Scientist: Which surface does the binder cover? The target is a lasso peptide biosynthesis PqqD family chaperone from Micromonosporaceae, possibly just one domain of it.

Target sequence: MTLRLHDDIVLNETEYGAVLLNQRRGTYWQLNPTGTAIIKAMLENDDVEATAKVLAERFDVDFERACQDVRSLVAEMQAAGAFR

Starting minibinder: RYFIKRIPLEEDLSEEQMLKLIKLVQKYAKDNPIPSEEYKEEEEIARTPPFVFKYTVKDGELTVEFGQVESEKLAEFLKEGIKKAYEIVKKEQ

In silico complex, binder last:
């Protein structure tokens, strides 16, 4: 099953990251560029390792730390109700 | 560590105003990066961990919650940026 944003949530990409908006609840999440890359990649391909490889290359980060960052951010967003 | 900034609202912010406010905070944070003392030639990119700020508008108050910020100095800097962004958005109304 592909990772998907909750039906009430819209992602708006910005120059310095992204904003996720829950239109029903009026809550907003601000992401930095690293967090934006994680969420976009995970939405395209629910694949932690593939996403971590992109982070490691794009942001010059150790692969294992990138995996930790991916899992941590997704878990935080999932707990906040961002995904189906 | 977990930080919270609360701002009383004179009137509710629209979705457009909130998006503008958040974009201003993003720009403010980018324009004032924290210097790295651990800079190395092959590691010229400073640490760029993912982070998320959560904005909630309820009962006439804007609340911003953010964590994974290791420095109280950075946290106070970000709180000031949030206040400044709100003042800019408020003046445009």
């Amino acid at each position: 099953m592909t990772l998907r944003l909750h039906d009430d949530i819209v992602l708006n990409e910005t120059e310095y990251g992204a904003v996720l908006l829950n239109q029903r609840r009026g809550t907003y999440w601000q992401l930095n560029p690293t967090g934006t890359a994680i969420i976009k990649a995970m939405l395209e391909n629910d694949d932690v390792e593939a996403t971590a490889k992109v982070l490691a290359e794009r942001f010059d980060v150790d692969f294992e730390r990138a995996c930790q960052d991916v899992r941590s951010l997704v878990a935080e967003m999932q707990a906040a109700g961002a995904f189906r | 560590r977990y930080f919270i900034k609360r701002i009383p609202l004179e009137e509710d912010l629209s979705e457009e105003q909130m998006l503008k406010l958040i974009k201003l905070v993003q720009k403010y944070a980018k324009d004032n990066p924290i210097p790295s003392e651990e800079y190395k030639e092959e590691e010229e990119i400073a640490r760029t961990p993912p982070f998320v700020f959560k904005y909630t508008v309820k009962d006439g108050e804007l609340t911003v919650e953010f964590g994974q910020v290791e420095s109280e100095k950075l946290a106070e800097f970000l709180k000031e940026g949030i206040k400044k962004a709100y003042e800019i958005v408020k003046k445009e109304q």

Colleague: It covers the target's strands and the helical patch beside them. The binder's first helix lies across target V19, Y28 and Q30, and its second strand pairs with the target backbone at Y28 and Q30. The loop leading into that strand runs past target N32, T34 and D69. All the structures and changes in binding we discuss come from computation, with nothing measured.

Scientist: The first candidate carries the binder mutations M18F+K27T. How does it fare?

Colleague: It is predicted to weaken binding greatly. In the parent sequence, meaning the best design so far, M18 rests against target Y28 and K27 against target Y16. The candidate has no reliable placement on the target, so I can't describe new contacts or divide the blame.

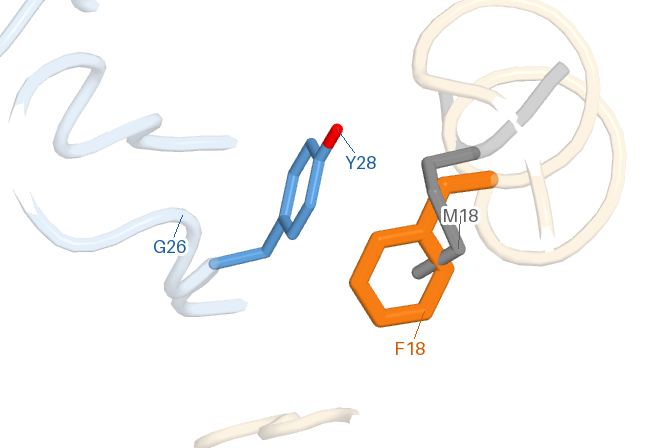
M18F is shown near target G26 and Y28, with the old side chain gray, the new one orange and target residues blue. These views use one predicted model apiece and draw its polar contacts as dashes; only those that persist from model to model count as bonds in the text.

Scientist: What about M18K alone?

Colleague: A large predicted loss, again without a trustworthy bound structure. This time position 18 is responsible. Methionine offers target Y28 a flexible, nonpolar surface, and I infer that a charged tip is poorly tolerated there.

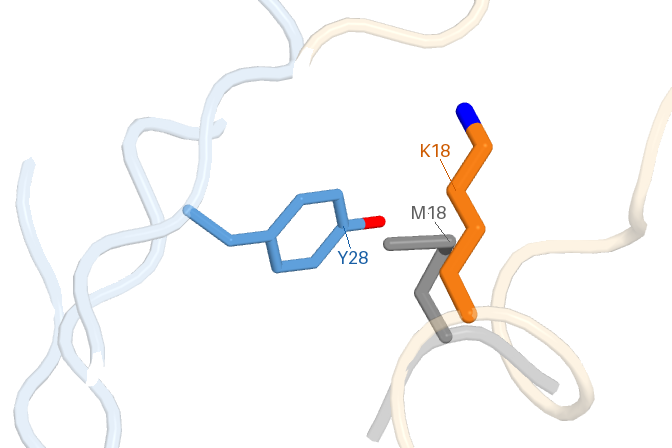
M18K is shown beside target Y28.

Scientist: And P49R, in the loop?

Colleague: That comes out ahead in the prediction. Arginine keeps proline's backbone hydrogen bond to target N32 and adds a salt bridge to target D69. It also lies against target R65, but the attraction apparently outweighs that like charge. Nearby, binder R47 gains hydrogen bonds to target T34 and the backbone of target F59. P49R joins the parent sequence.

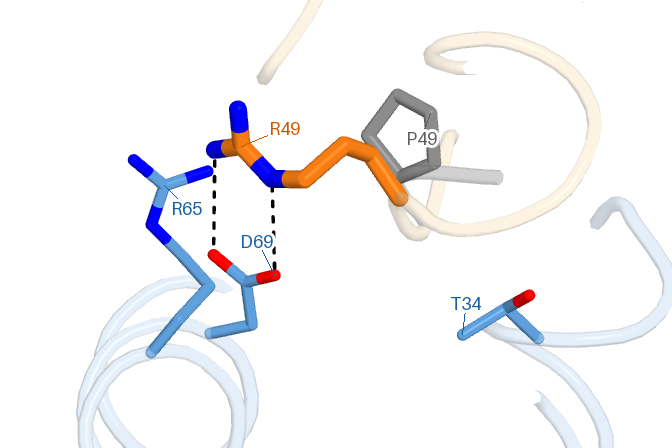
P49R is shown with target T34, R65 and D69.

Scientist: What does F53L+G67S do?

Colleague: The modelled interface improves, and both mutations are carried forward. Leucine preserves phenylalanine's backbone pairing and contact with target Q30. Binder G67 only grazes target E76, whereas serine donates a hydrogen bond to it. A hydroxyl suits a carboxylate, so that is a plausible source of the gain, though neither mutation is seen alone.

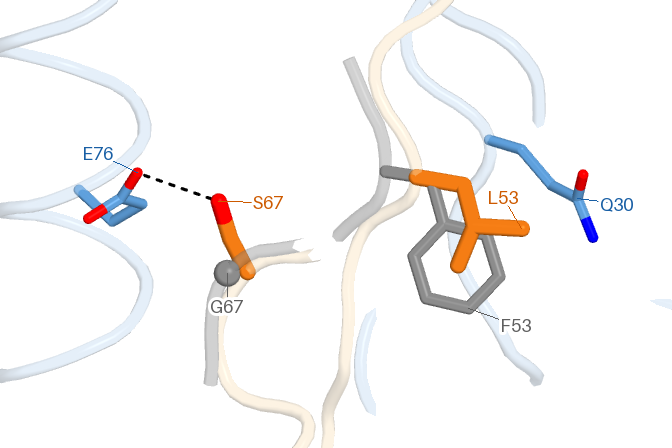
F53L and G67S are shown with target Q30 and E76.

Scientist: How about I22H, in the first helix?

Colleague: It falls far behind in the prediction. Isoleucine nestles among target V19, Y28 and Q30. Histidine forms hydrogen bonds to target T14 and Q30 but loses Y28. This site seems to need a well-fitting nonpolar side chain, and extra hydrogen bonds don't compensate.

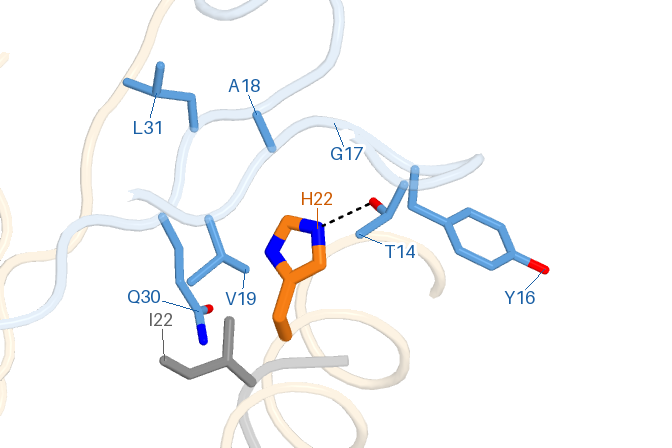
I22H is shown among target residues including T14, V19 and Q30.

Scientist: Next is R47Y+L53F.

Colleague: That is predicted to weaken binding. Tyrosine lies against target T34, F59 and V61 and hydrogen-bonds to target D69, replacing arginine's bonds to T34 and F59. The restored binder F53 makes the same contacts as leucine. Farther away, binder L19 loses target Y28 and binder V25 loses target Q30, so local gains may be offset along the first helix.

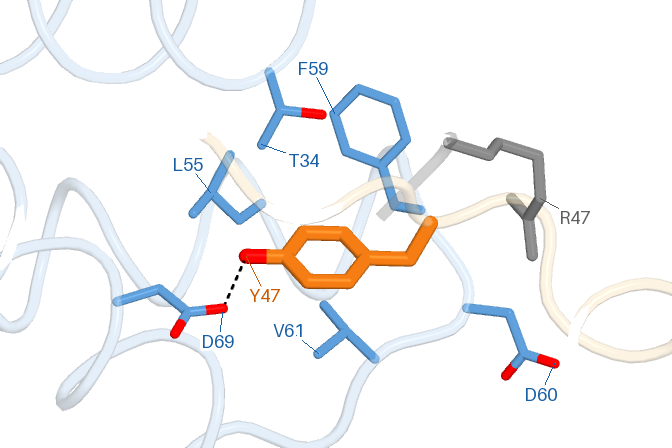
R47Y is shown with target residues including T34, F59, V61 and D69.

Scientist: Where does V25S+F51N land?

Colleague: Behind the parent sequence in the prediction. Serine only brushes target Q30, which valine rests against. Asparagine keeps phenylalanine's backbone bonds and contact with target N32. Binder Q26 and R47 lose their bonds to the backbone of target A18 and F59, respectively, which suggests a subtle shift that I can't assign to either mutation.

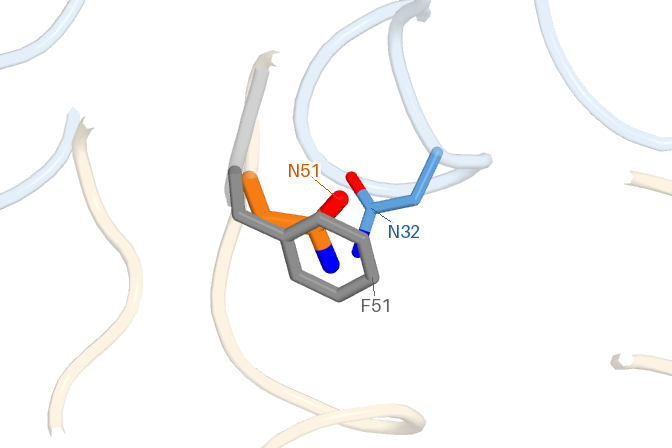
F51N is shown beside target N32.

Scientist: And V25T+T48N?

Colleague: A predicted gain, so both enter the parent sequence. Binder T48 touches target V61, while asparagine reaches target F59 and D60, hydrogen-bonding to the D60 backbone and, through its own backbone, to target T34. An amide is a good partner for exposed loop backbone. Binder T25 hardly meets target Q30, so close contact there seems dispensable. Binder R47 loses its bond to target F59, and binder Y55 its side-chain contact with target Y28. N48 looks the likelier contributor, but it isn't isolated.

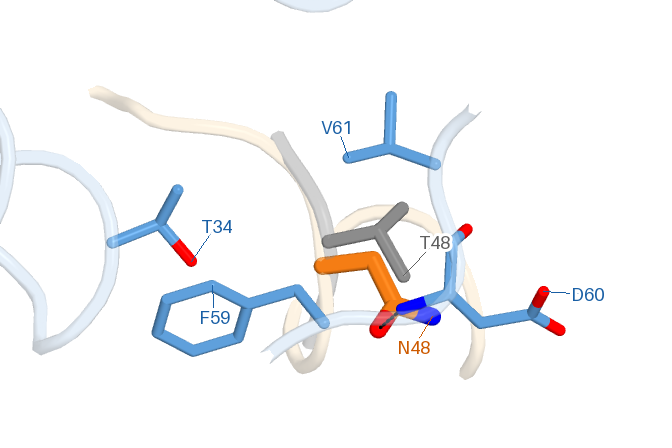
T48N is shown with target T34, F59, D60 and V61.

Scientist: What happens with M18V+Q26W?

Colleague: The modelled interface deteriorates. Valine still touches target Y28, as methionine does. Binder Q26, however, hydrogen-bonds to target T14 and the backbone of target A18 and L31, and tryptophan trades all that for contact with target E15 and Y16. Losing that network is the likelier cost, though the shorter side chain at binder position 18 may contribute.

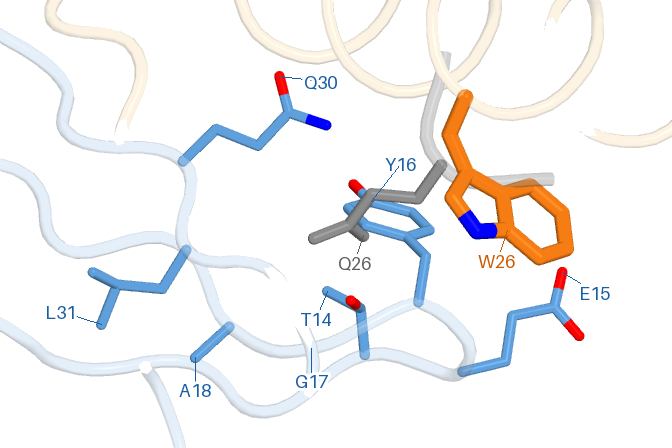
Q26W is shown with target residues including T14, E15, Y16, A18 and L31.

Scientist: Now L53M+Y55T, on the pairing strand.

Colleague: The predicted loss is large. Methionine reproduces leucine's contacts with target Q30. Threonine keeps the backbone pairing with target Y28, but gives up tyrosine's hydrogen bond and contact with Q30. Binder Q26 also loses touch with target Q30. I infer that strand pairing needs support from side chains around that glutamine.

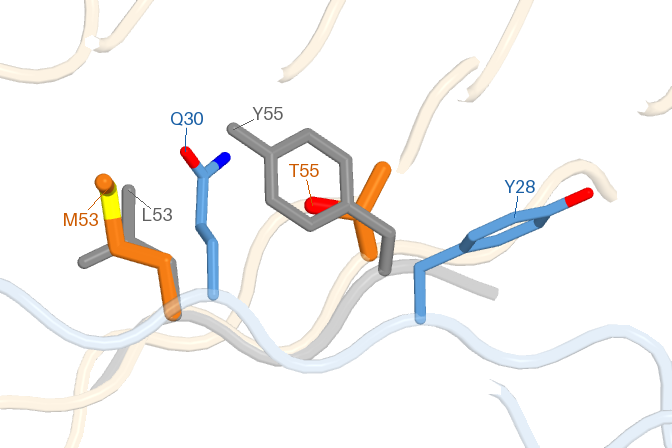
Y55T and L53M are shown with target Y28 and Q30.

Scientist: What does the prediction say about L19H+R49F?

Colleague: Binding is expected to weaken. Binder L19 touches target V19 and Y28, while histidine keeps only Y28. Phenylalanine lies against target V61 and R65 but cannot form arginine's salt bridge with target D69. Either the lost nonpolar contact or the lost charge pair could account for it.

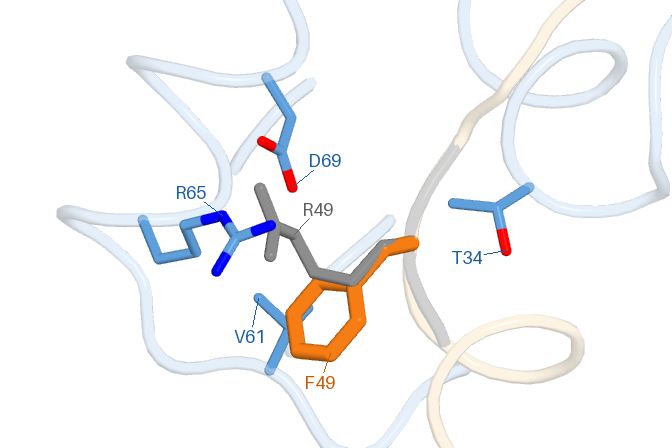
R49F is shown with target T34, V61, R65 and D69.

Scientist: And R6G+F51G?

Colleague: The modelled interface deteriorates sharply. Binder position 6 has no lasting contact with the target before or after. G51 keeps the backbone bonds to target N32 but loses phenylalanine's side-chain contact. Glycine also makes a chain more flexible, so either mutation might loosen the binder's structure.

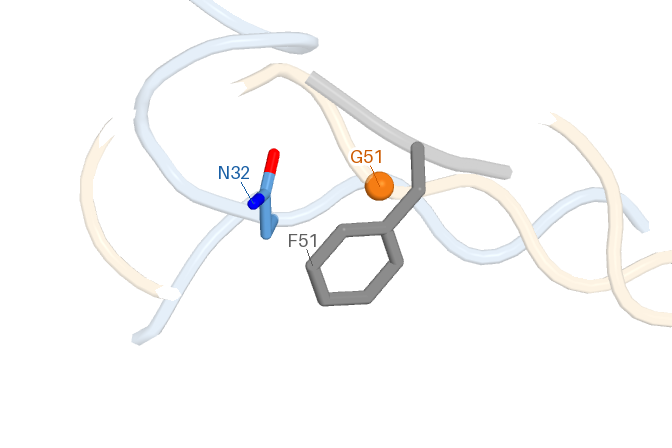
F51G is shown beside target N32.

Scientist: How does M18Q+P50K compare?

Colleague: It comes out far behind in the prediction, with no dependable binding arrangement. In the parent sequence, M18 meets target Y28 and P50 tucks against target T34, I38 and D69. Glutamine makes the first site polar, and lysine replaces a compact, rigid ring with a long, charged chain. Either could be harmful.

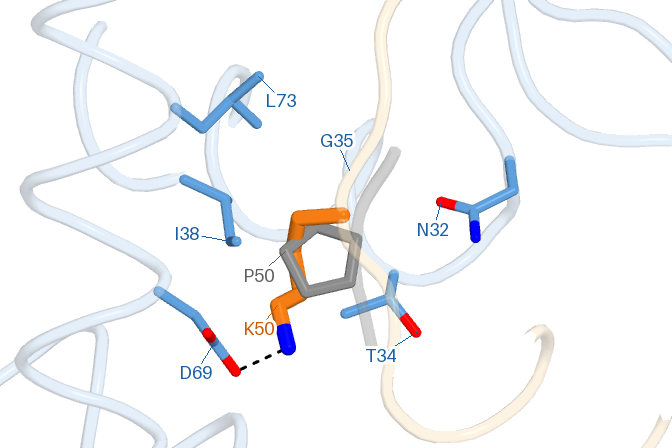
P50K is shown with target residues including T34, I38 and D69.

Scientist: What about I22M+Y55M?

Colleague: That is predicted to weaken binding substantially. Binder M22 retains isoleucine's partners, target V19, Y28 and Q30, and adds target W29 and a backbone bond to Q30. Binder M55 keeps the strand pairing but loses tyrosine's hold on target Q30, just as threonine does. That shared loss points toward position 55, although binder L19 also leaves target Y28, and M22 may play a part.

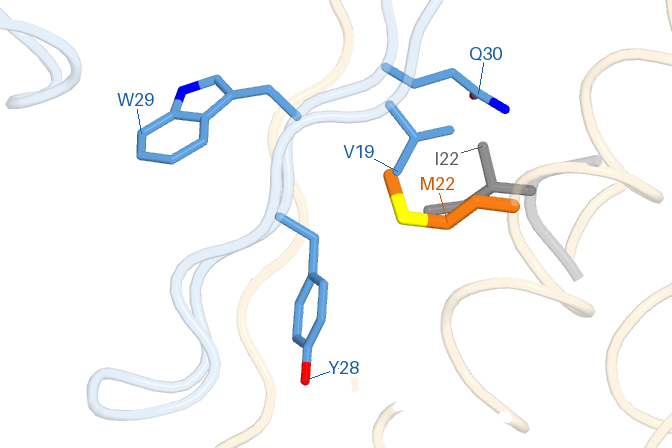
I22M is shown with target V19, Y28, W29 and Q30.

Scientist: And Q68R by itself?

Colleague: A predicted loss. In the parent sequence, glutamine only skims target S72, L73 and E76. Arginine lies against S72 and L73, hydrogen-bonds to S72 and forms a salt bridge with E76. Binder N48 loses its backbone bond to target T34, but the contacts don't really explain the result.

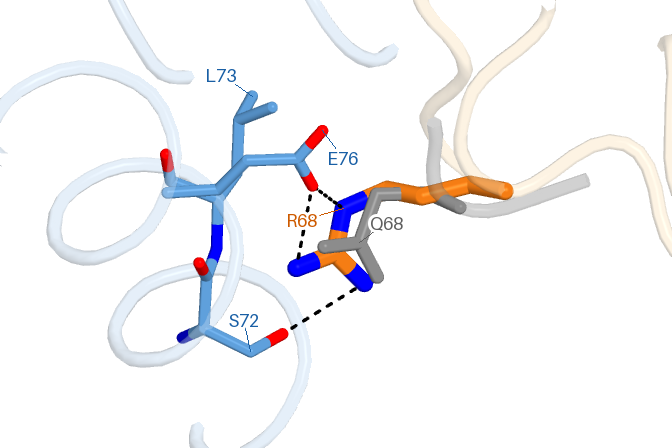
Q68R is shown with target S72, L73 and E76.

Scientist: What comes of F51A+Q68G?

Colleague: The modelled interface deteriorates badly. Alanine keeps phenylalanine's backbone bonds and some contact with target N32, while glycine loses glutamine's faint contact with the target helix. Binder N48 shifts from target F59 and D60 toward V61. Every candidate replacing binder F51 falls behind, so its ring may support the loop, though each carries another mutation too.

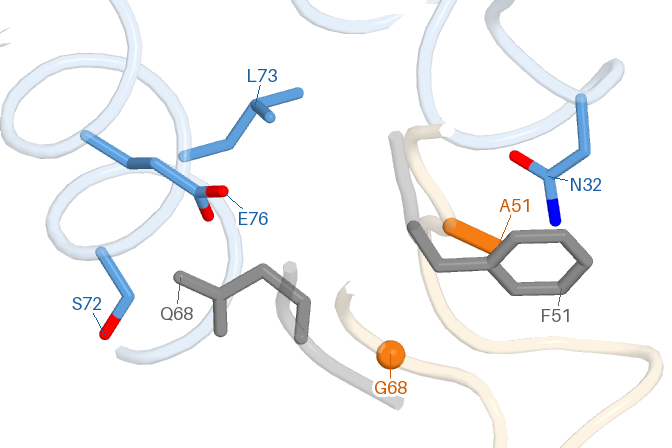
F51A and Q68G are shown with target N32, S72, L73 and E76.

Scientist: How about Q26L+L53K?

Colleague: A large predicted loss. Binder L26 still touches target Q30, but cannot make glutamine's hydrogen bonds to target T14, A18 and L31. Binder K53 keeps leucine's contacts while introducing a charge, and binder N48 loses target F59 and D60. As with tryptophan, the missing bonds at binder position 26 are a plausible cause, though lysine may share the blame.

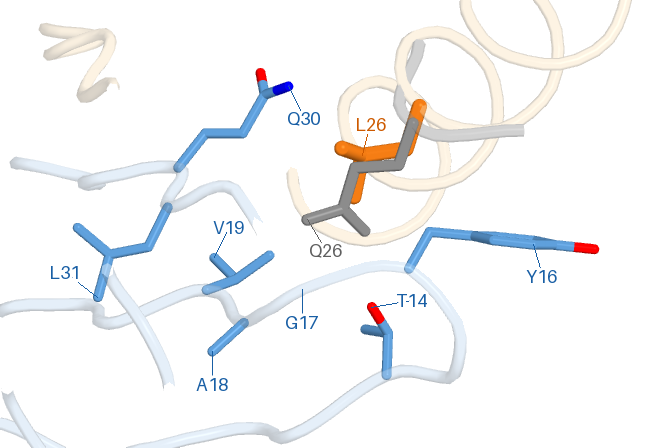
Q26L is shown with target residues including T14, A18, Q30 and L31.

Scientist: Which design is best overall?

Colleague: The one carrying V25T+T48N+P49R+F53L+G67S. It comes out far ahead of the start in the prediction, and its interface is modelled with confidence.

Final sequence: RYFIKRIPLEEDLSEEQMLKLIKLTQKYAKDNPIPSEEYKEEEEIARNRPFVLKYTVKDGELTVEFSQVESEKLAEFLKEGIKKAYEIVKKEQ

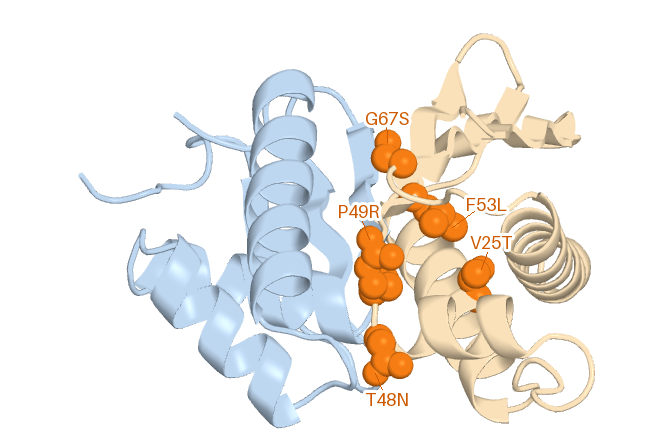
The final complex shows the target in pale blue, the binder in pale orange and side chains that differ from the start as orange spheres.

Scientist: So what does this target want from a binder?

Colleague: The predictions favor nonpolar side chains at binder M18, L19 and I22, covering target V19 and Y28, with binder Q26 bonding to target T14 and the nearby backbone. They favor a strand paired along target Y28 to N32, where binder V52 meets target W29, L31 and L73, and binder Y55 holds target Q30. Just before it, they favor keeping the binder's compact P50 and aromatic F51. At the edges, they favor binder R49 for target D69, N48 for the backbone of target D60, and S67 for target E76. Only R49 is isolated as a predicted gain, and much of the other evidence comes from paired mutations.

The things to avoid, going by these predictions, are lysine at binder position 18, histidine at 22, arginine at 68, and probably anything that removes the hydrogen bonds of binder Q26 or Y55. An added hydrogen bond or salt bridge does not guarantee a predicted gain.